# Substitutions in an antibody Fv directed at a YkgJ family protein

The target is a YkgJ family cysteine cluster protein from Chroococcus sp. FPU101. Its site spans helices and loops where acidic side chains lie among aromatic and polar ones.

Target sequence: MMETWQCAKQCGACCHLDPQERPDLEDYLSHDELEQYLGMVGNDGWCVNFDQLTRQCQIYDSRPRFCCVKPDTFEQMYQISPSEFNEFAIDCCRQQITGVYGENSPEMKRYNQVIKTTR

Starting Fv: VH: EVQLLESGGGLVQPGGSLRLSCAASGFFFKASDMSWVRQAPGKGLEWVSAIKHIKTQTYYADSVKGRFTISRDNSKNTLYLQMNSLRAEDTAVYYCAKEELFLLIIDFWGQGTLVTVSS VL: DIQMTQSPSSLSASVGDRVTITCRASQSKYRSYNWYQQKPGKAPKLLIYAAKKLESGVPSRFSGSGSGTDFTLTISSLQPEDFATYYCQQSYHFILTFGQGTKVEIK

This is the structural model for those sequences.
Amino acid sequence: MMETWQCAKQCGACCHLDPQERPDLEDYLSHDELEQYLGMVGNDGWCVNFDQLTRQCQIYDSRPRFCCVKPDTFEQMYQISPSEFNEFAIDCCRQQITGVYGENSPEMKRYNQVIKTTR
Amino acid sequence: EVQLLESGGGLVQPGGSLRLSCAASGFFFKASDMSWVRQAPGKGLEWVSAIKHIKTQTYYADSVKGRFTISRDNSKNTLYLQMNSLRAEDTAVYYCAKEELFLLIIDFWGQGTLVTVSS
Amino acid sequence: DIQMTQSPSSLSASVGDRVTITCRASQSKYRSYNWYQQKPGKAPKLLIYAAKKLESGVPSRFSGSGSGTDFTLTISSLQPEDFATYYCQQSYHFILTFGQGTKVEIK
């Protein structure tokens, strides 16, 4: 069955920024980007720009590079070719959802449904 | 399911060379970071080397730097460790290890292959 | 150079006991601590990552806590299958560092 990466509506997993769960930040971010990232981390580990009631990013259209799930961004940050992006991005999202919500969470079930819908 | 199968261990004299292989399956090998970890008889775990999915990025423990070379063949889903100038203290079980992307942890281990360096 | 000090090096306990193992890093710049279990003759397996998160399939009697330089692994009620050696691990700049190990023996 073919799976196609898509952002699940009101997921929010990528906005959980807790540095304890991302020990390799400085390996992928420049010094300036790392400072920006750490400045976005709220007291509870969630991004200060993430509205936890609506599960929406308040700065979605002006997100930093490291918040963008796009083939060209992932090629620049992780040296993953555009042809590899789909599988890589799905793995990243599943890993993040597992860490934030749990492997058997409603969020994981919803994500797996979204990526199996090719429309 | 993830499977890692090491091979190439054996008895070798000091100063000799040996090449370990690890056949991997059940995951997206090309996008995965991989490590070798060794354990001398009756001793604890010692990280040896890592290779990122960006295959030009390799890392080594000081104890093996200059003597060991980690590499990968993504077309064969195989990780390698070339060991040169072997010493008695290199005697150990060598584990192939899959790192979980971005977490710098080892989520799957092979069963190991024994390397014995003695005259 | 960064060092991990794990204590105790070994312990004996009865089934049902609460067991605590500690790990101290020489520096506080690591962001997460991880715990592995290794049974005799077997490869290690991951128990806990990011200080307190249980790996899938790990029983809830295992827990982790701590921050900065001091981290603990707790087994709330020791079971016969928990006879093993436990290792803490942390990372800095792609280098993984393991503690010396704690051998847990069950009577």

All structures and outcomes here come from computation rather than experiment. Binder residues are marked HC (heavy chain) or LC (light chain), and unmarked residues belong to the target. Numbering runs sequentially along each chain. Each variant is built on, and compared with, the baseline: the best design so far.

## CDR-H1, CDR-H2 and the light-chain loops

HC Phe28→Met/LC Ser56→Gly scores level with the starting design. HC Phe28 lies against Glu84, Glu87 and Phe88, whereas methionine reaches only Glu87. LC Gly56 gives up the serine's hydrogen bond to Glu103. These contacts appear dispensable here, and the baseline stands.

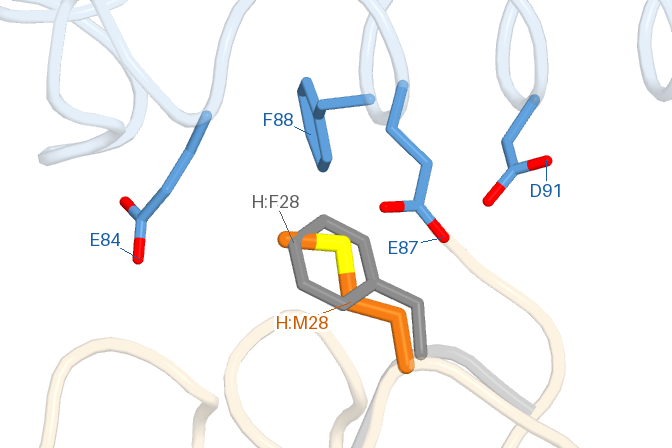
HC Phe28→Met near Glu84, Glu87 and Phe88, with the old side chain gray, the new one orange and target residues blue. Here and below, any dashes link polar atoms that lie close in one sampled model; some don't hold up in repeat predictions, and the text doesn't count them.

With HC Ile54→Gln, predicted affinity is essentially unchanged. Isoleucine touches Tyr78 and Gln79, while glutamine keeps only Gln79. The position seems to tolerate a polar side chain, but the substitution is not kept.

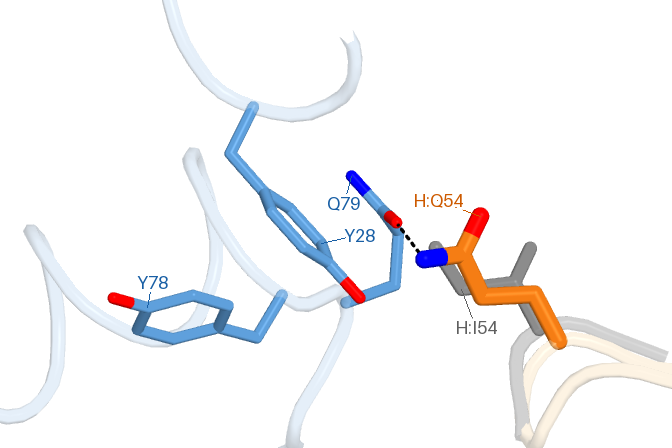
HC Ile54→Gln beside Tyr28, Tyr78 and Gln79.

HC Phe28→Leu/LC His93→Arg scores about the same as the baseline, which stays in place. Leucine, like methionine, retains only Glu87. LC Arg93 turns the histidine's packing against Glu26 into a salt bridge, a sensible charge pairing that brings no net gain in this combination.

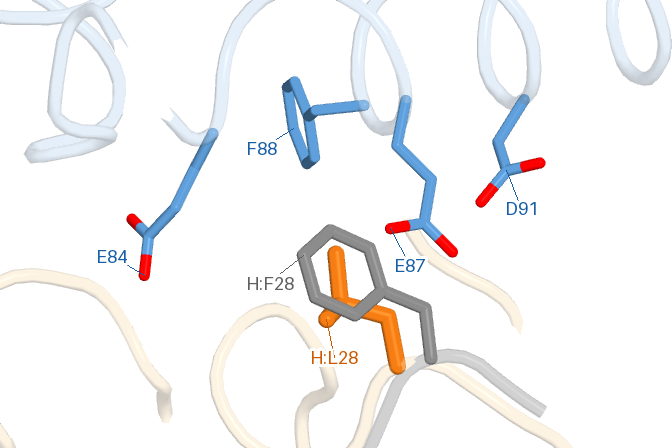
HC Phe28→Leu with Glu84, Glu87 and Phe88.

## CDR-H3 and its surroundings

HC Phe102→Ile improves the modelled interface and becomes the baseline. Phenylalanine sits among Asp24, Tyr28, Tyr78, Phe88 and Cys92. With isoleucine the pose shifts: the side chain rests on Gln95 and Gln96, and its backbone hydrogen-bonds to Gln95. HC Lys52 also gains a salt bridge to Asp27, although HC His53 loses its bond to the Tyr78 backbone and HC Glu100 approaches the like-charged Asp91. The smaller residue plausibly lets the loop settle against the Gln95 helix.

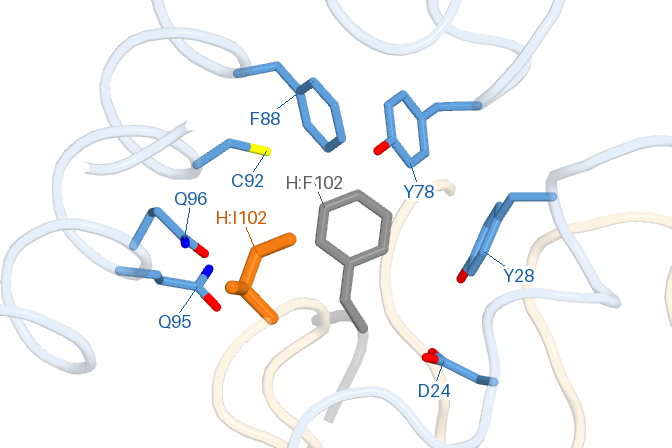
HC Phe102→Ile among Tyr28, Tyr78, Phe88, Cys92, Gln95 and Gln96.

For HC Lys55→Arg/HC Leu101→Ile, predicted affinity is higher, and both substitutions are carried forward. HC Lys55 only grazes Gln79, and arginine has no stable partner in this model. HC Ile101 keeps the leucine's contact with Phe88 but leaves Tyr28 and Tyr78, while HC Ile54 regains Gln79. These contacts do not readily explain the gain, and neither substitution can be credited alone.

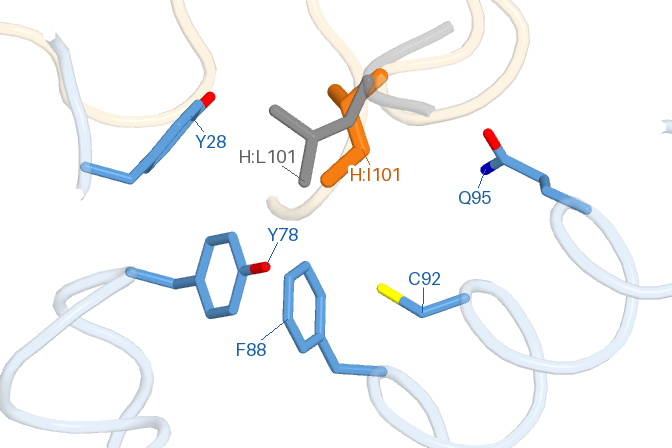
HC Leu101→Ile with Tyr28, Tyr78 and Phe88.

HC Leu103→Tyr scores below the baseline and is dropped. Leucine lies against Gln95 and Thr98, with a backbone hydrogen bond to Gln95. Tyrosine trades these for contacts with Glu21 and Gly99, suggesting that its ring does not fit the leucine's place on the helix.

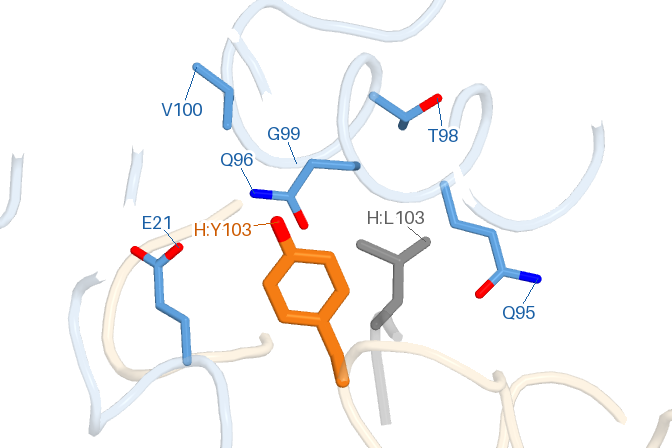
HC Leu103→Tyr near Glu21, Gln95, Thr98 and Gly99.

With HC Leu103→Tyr/LC Arg31→Ser, the modelled interface deteriorates, and neither is kept. Tyrosine again moves to Glu21 and Gly99. In CDR-L1, LC Arg31 forms a salt bridge with Asp18 and hydrogen bonds with Gln20, whereas serine merely brushes Gln20 and Pro23. Since tyrosine is unfavorable by itself, the cost of losing arginine is unclear.

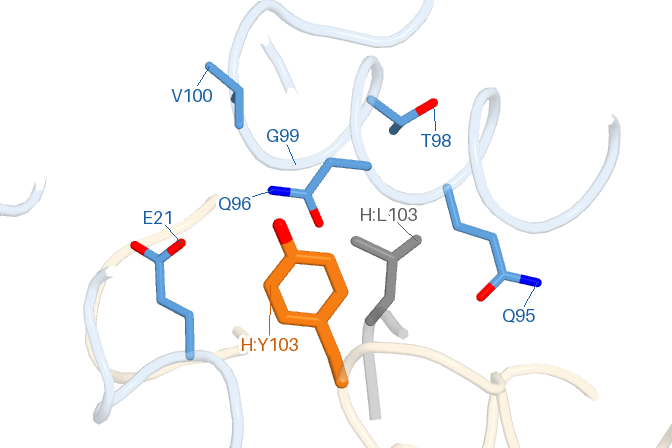
HC Leu103→Tyr in the paired variant, with Glu21, Gln95, Thr98 and Gly99.

HC Ile102→Tyr/LC Glu55→His scores far below the baseline and is discarded. HC Ile102 contacts Cys92, Gln95 and Gln96, and LC Glu55 sits near the like-charged Glu103, but the variant cannot be placed reliably. Histidine might be expected to ease that repulsion, so tyrosine's bulk is a plausible cause, though it is not tested alone.

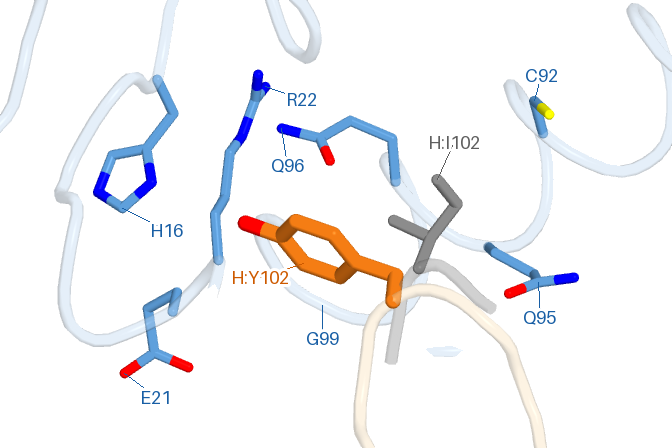
HC Ile102→Tyr with Cys92, Gln95 and Gln96.

## The light chain at the Pro23 loop

LC Ser32→Val/LC Ser91→Asn scores above the baseline and replaces it. LC Ser32 only skims Gln20 and Pro23, whereas valine packs against Glu21 and Pro23. LC position 91 remains at the fringe of Pro23. Nearby, LC Tyr30 gains contact with Arg22 and LC His93 hydrogen-bonds to the Pro23 backbone; HC His53 also bonds to Tyr28. Valine's nonpolar surface suits a proline ring and may explain the gain, but asparagine could contribute indirectly.

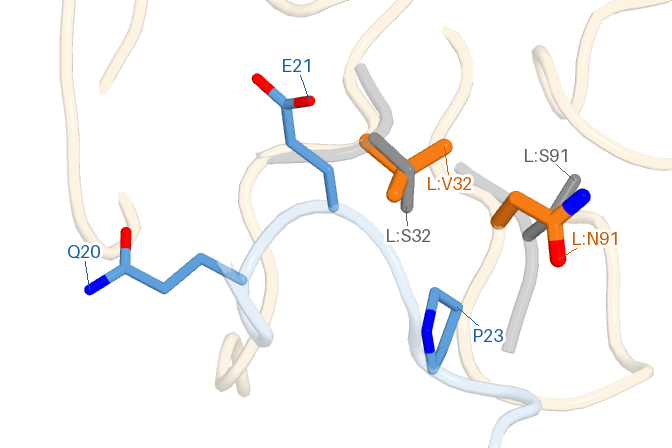
LC Ser32→Val/LC Ser91→Asn beside Gln20, Glu21 and Pro23.

## Heavy-chain loops along the target helices

HC Phe28→Leu/HC Lys30→Arg leaves predicted affinity about where it is, so the baseline holds. Leucine keeps Glu84 but loses Glu87 and Phe88. Arginine reproduces the lysine's salt bridge to Glu84, suggesting that either positive residue serves.

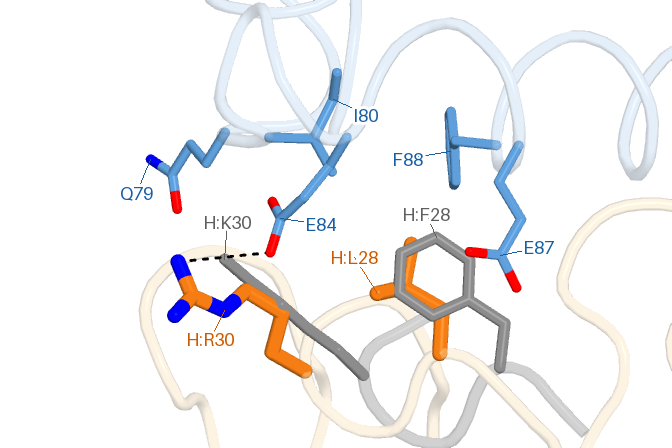
HC Phe28→Leu/HC Lys30→Arg with Glu84, Glu87 and Phe88.

With HC Leu103→Met, predicted affinity is lower, and leucine stays. Methionine preserves both the backbone bond to Gln95 and the packing against Gln95 and Thr98, so the contacts do not explain the decline. Its more flexible chain may be costlier to hold in place.

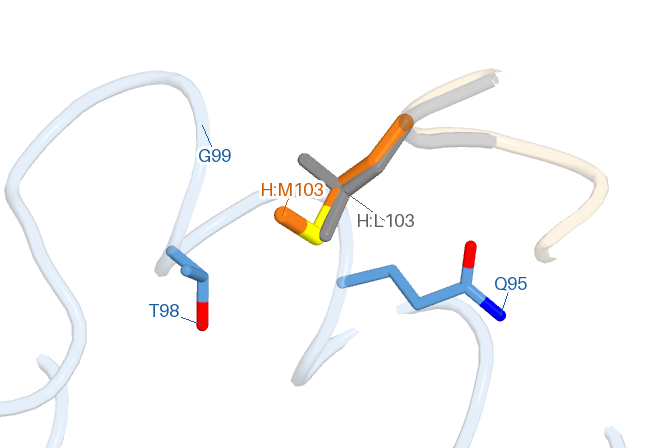
HC Leu103→Met beside Gln95, Thr98 and Gly99.

Under HC Phe28→Pro/HC Ile54→Tyr, the modelled interface deteriorates sharply, and the pair is rejected. In the baseline, HC Phe28 covers Glu84, Glu87 and Phe88, and HC Ile54 meets Tyr28 and Gln79. The variant yields no dependable binding geometry. Proline could distort CDR-H1, or tyrosine could crowd the CDR-H2 contact; the effects cannot be separated.

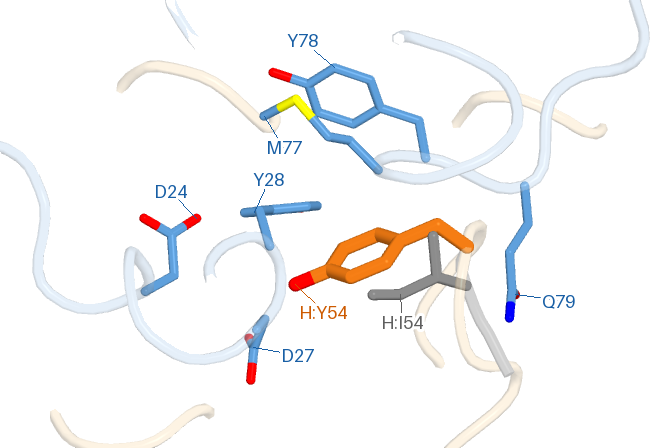
HC Ile54→Tyr laid onto the baseline pose, near Asp27, Tyr28, Tyr78 and Gln79.

HC Leu103→Tyr, now made on the baseline carrying LC Val32 and LC Asn91, scores far below it and is not adopted. The ring again exchanges Gln95 and Thr98 for Glu21 and Gly99, the backbone bond disappears, and HC Ile102 loses Gln96. The repeated pattern supports a poor fit against the helix.

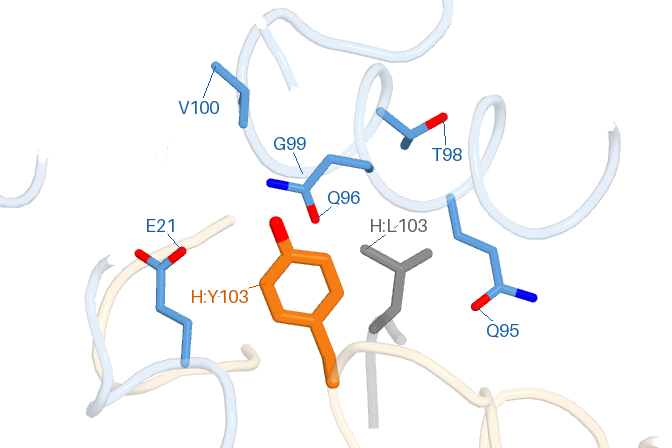
HC Leu103→Tyr with Glu21, Gln95, Gln96, Thr98 and Gly99.

For HC Glu100→Val/HC Leu103→Ile, predicted affinity is much lower, and the baseline is retained. Both original residues hydrogen-bond to Gln95, while the variant's placement is too uncertain to assign contacts. Valine removes a negative charge near Asp91, but also a side chain able to bond to Gln95. That loss, or branching close to the backbone at either position, may unsettle the loop.

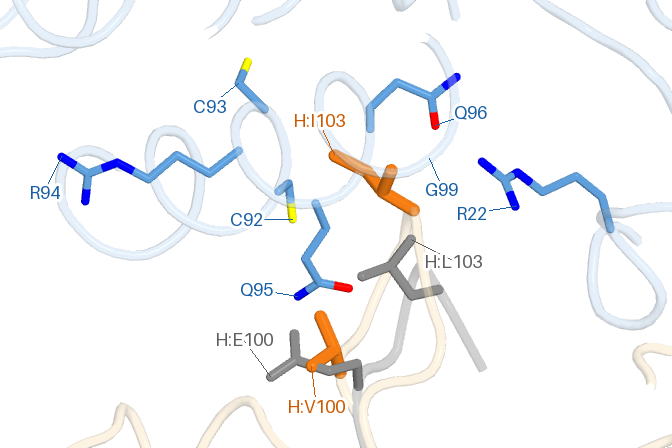
HC Glu100→Val/HC Leu103→Ile laid onto the baseline pose, near Cys92, Gln95 and Gly99.

HC Ile54→Pro/HC Ile102→Leu scores below the baseline and is set aside. HC Pro54 keeps Tyr28 and exchanges packing against Gln79 for a backbone hydrogen bond, while HC His53 loses its bond to Tyr28. HC Leu102 holds Cys92 and Gln95 but not Gln96. Either change could account for the decline.

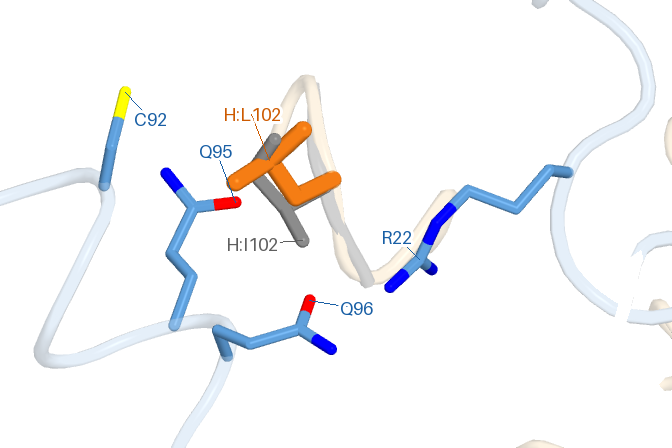
HC Ile102→Leu with Cys92, Gln95 and Gln96.

## The whole interface

The best design carries HC Lys55→Arg/HC Leu101→Ile/HC Phe102→Ile/LC Ser32→Val/LC Ser91→Asn. It scores far above the starting Fv, and its interface is predicted with moderate confidence.

Final Fv: VH: EVQLLESGGGLVQPGGSLRLSCAASGFFFKASDMSWVRQAPGKGLEWVSAIKHIRTQTYYADSVKGRFTISRDNSKNTLYLQMNSLRAEDTAVYYCAKEEIILLIIDFWGQGTLVTVSS VL: DIQMTQSPSSLSASVGDRVTITCRASQSKYRVYNWYQQKPGKAPKLLIYAAKKLESGVPSRFSGSGSGTDFTLTISSLQPEDFATYYCQQNYHFILTFGQGTKVEIK

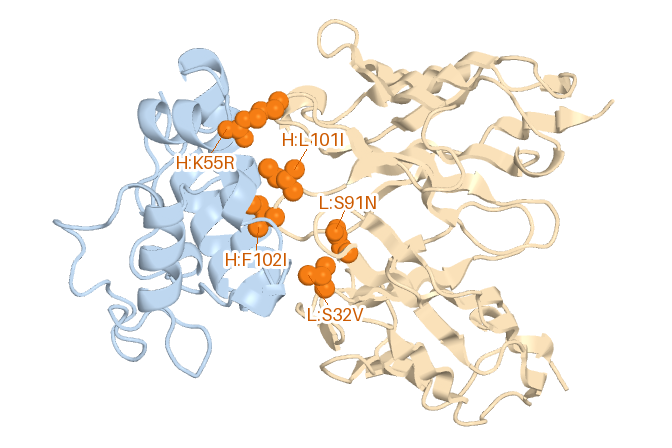
The final complex, with the target pale blue, the binder pale orange and side chains that differ from the start as orange spheres.

The predictions favor a CDR-H3 that lays aliphatic side chains along the helix from Phe88 to Thr98. HC Ile101, HC Ile102 and HC Leu103 do so while each forms a backbone hydrogen bond to Gln95, which HC Glu100 also engages. Shape appears to matter: isoleucine is preferred to phenylalanine at HC 102, and leucine to methionine or tyrosine at HC 103.

Around this core, the favored model pairs positive residues with target acids: HC Lys30 with Glu84, HC Lys52 with Asp27, and LC Arg31 with Asp18 and Glu21. HC His53 and HC Ile54 meet Tyr28, while the small, nonpolar LC Val32, introduced with LC Asn91, covers Pro23. HC 28 appears to accept phenylalanine, leucine or methionine.

The predictions argue against aromatic residues at HC 102 and HC 103. Proline at HC 28 or HC 54, tyrosine at HC 54, valine at HC 100 and isoleucine at HC 103 also warrant caution, although each is seen only alongside another substitution.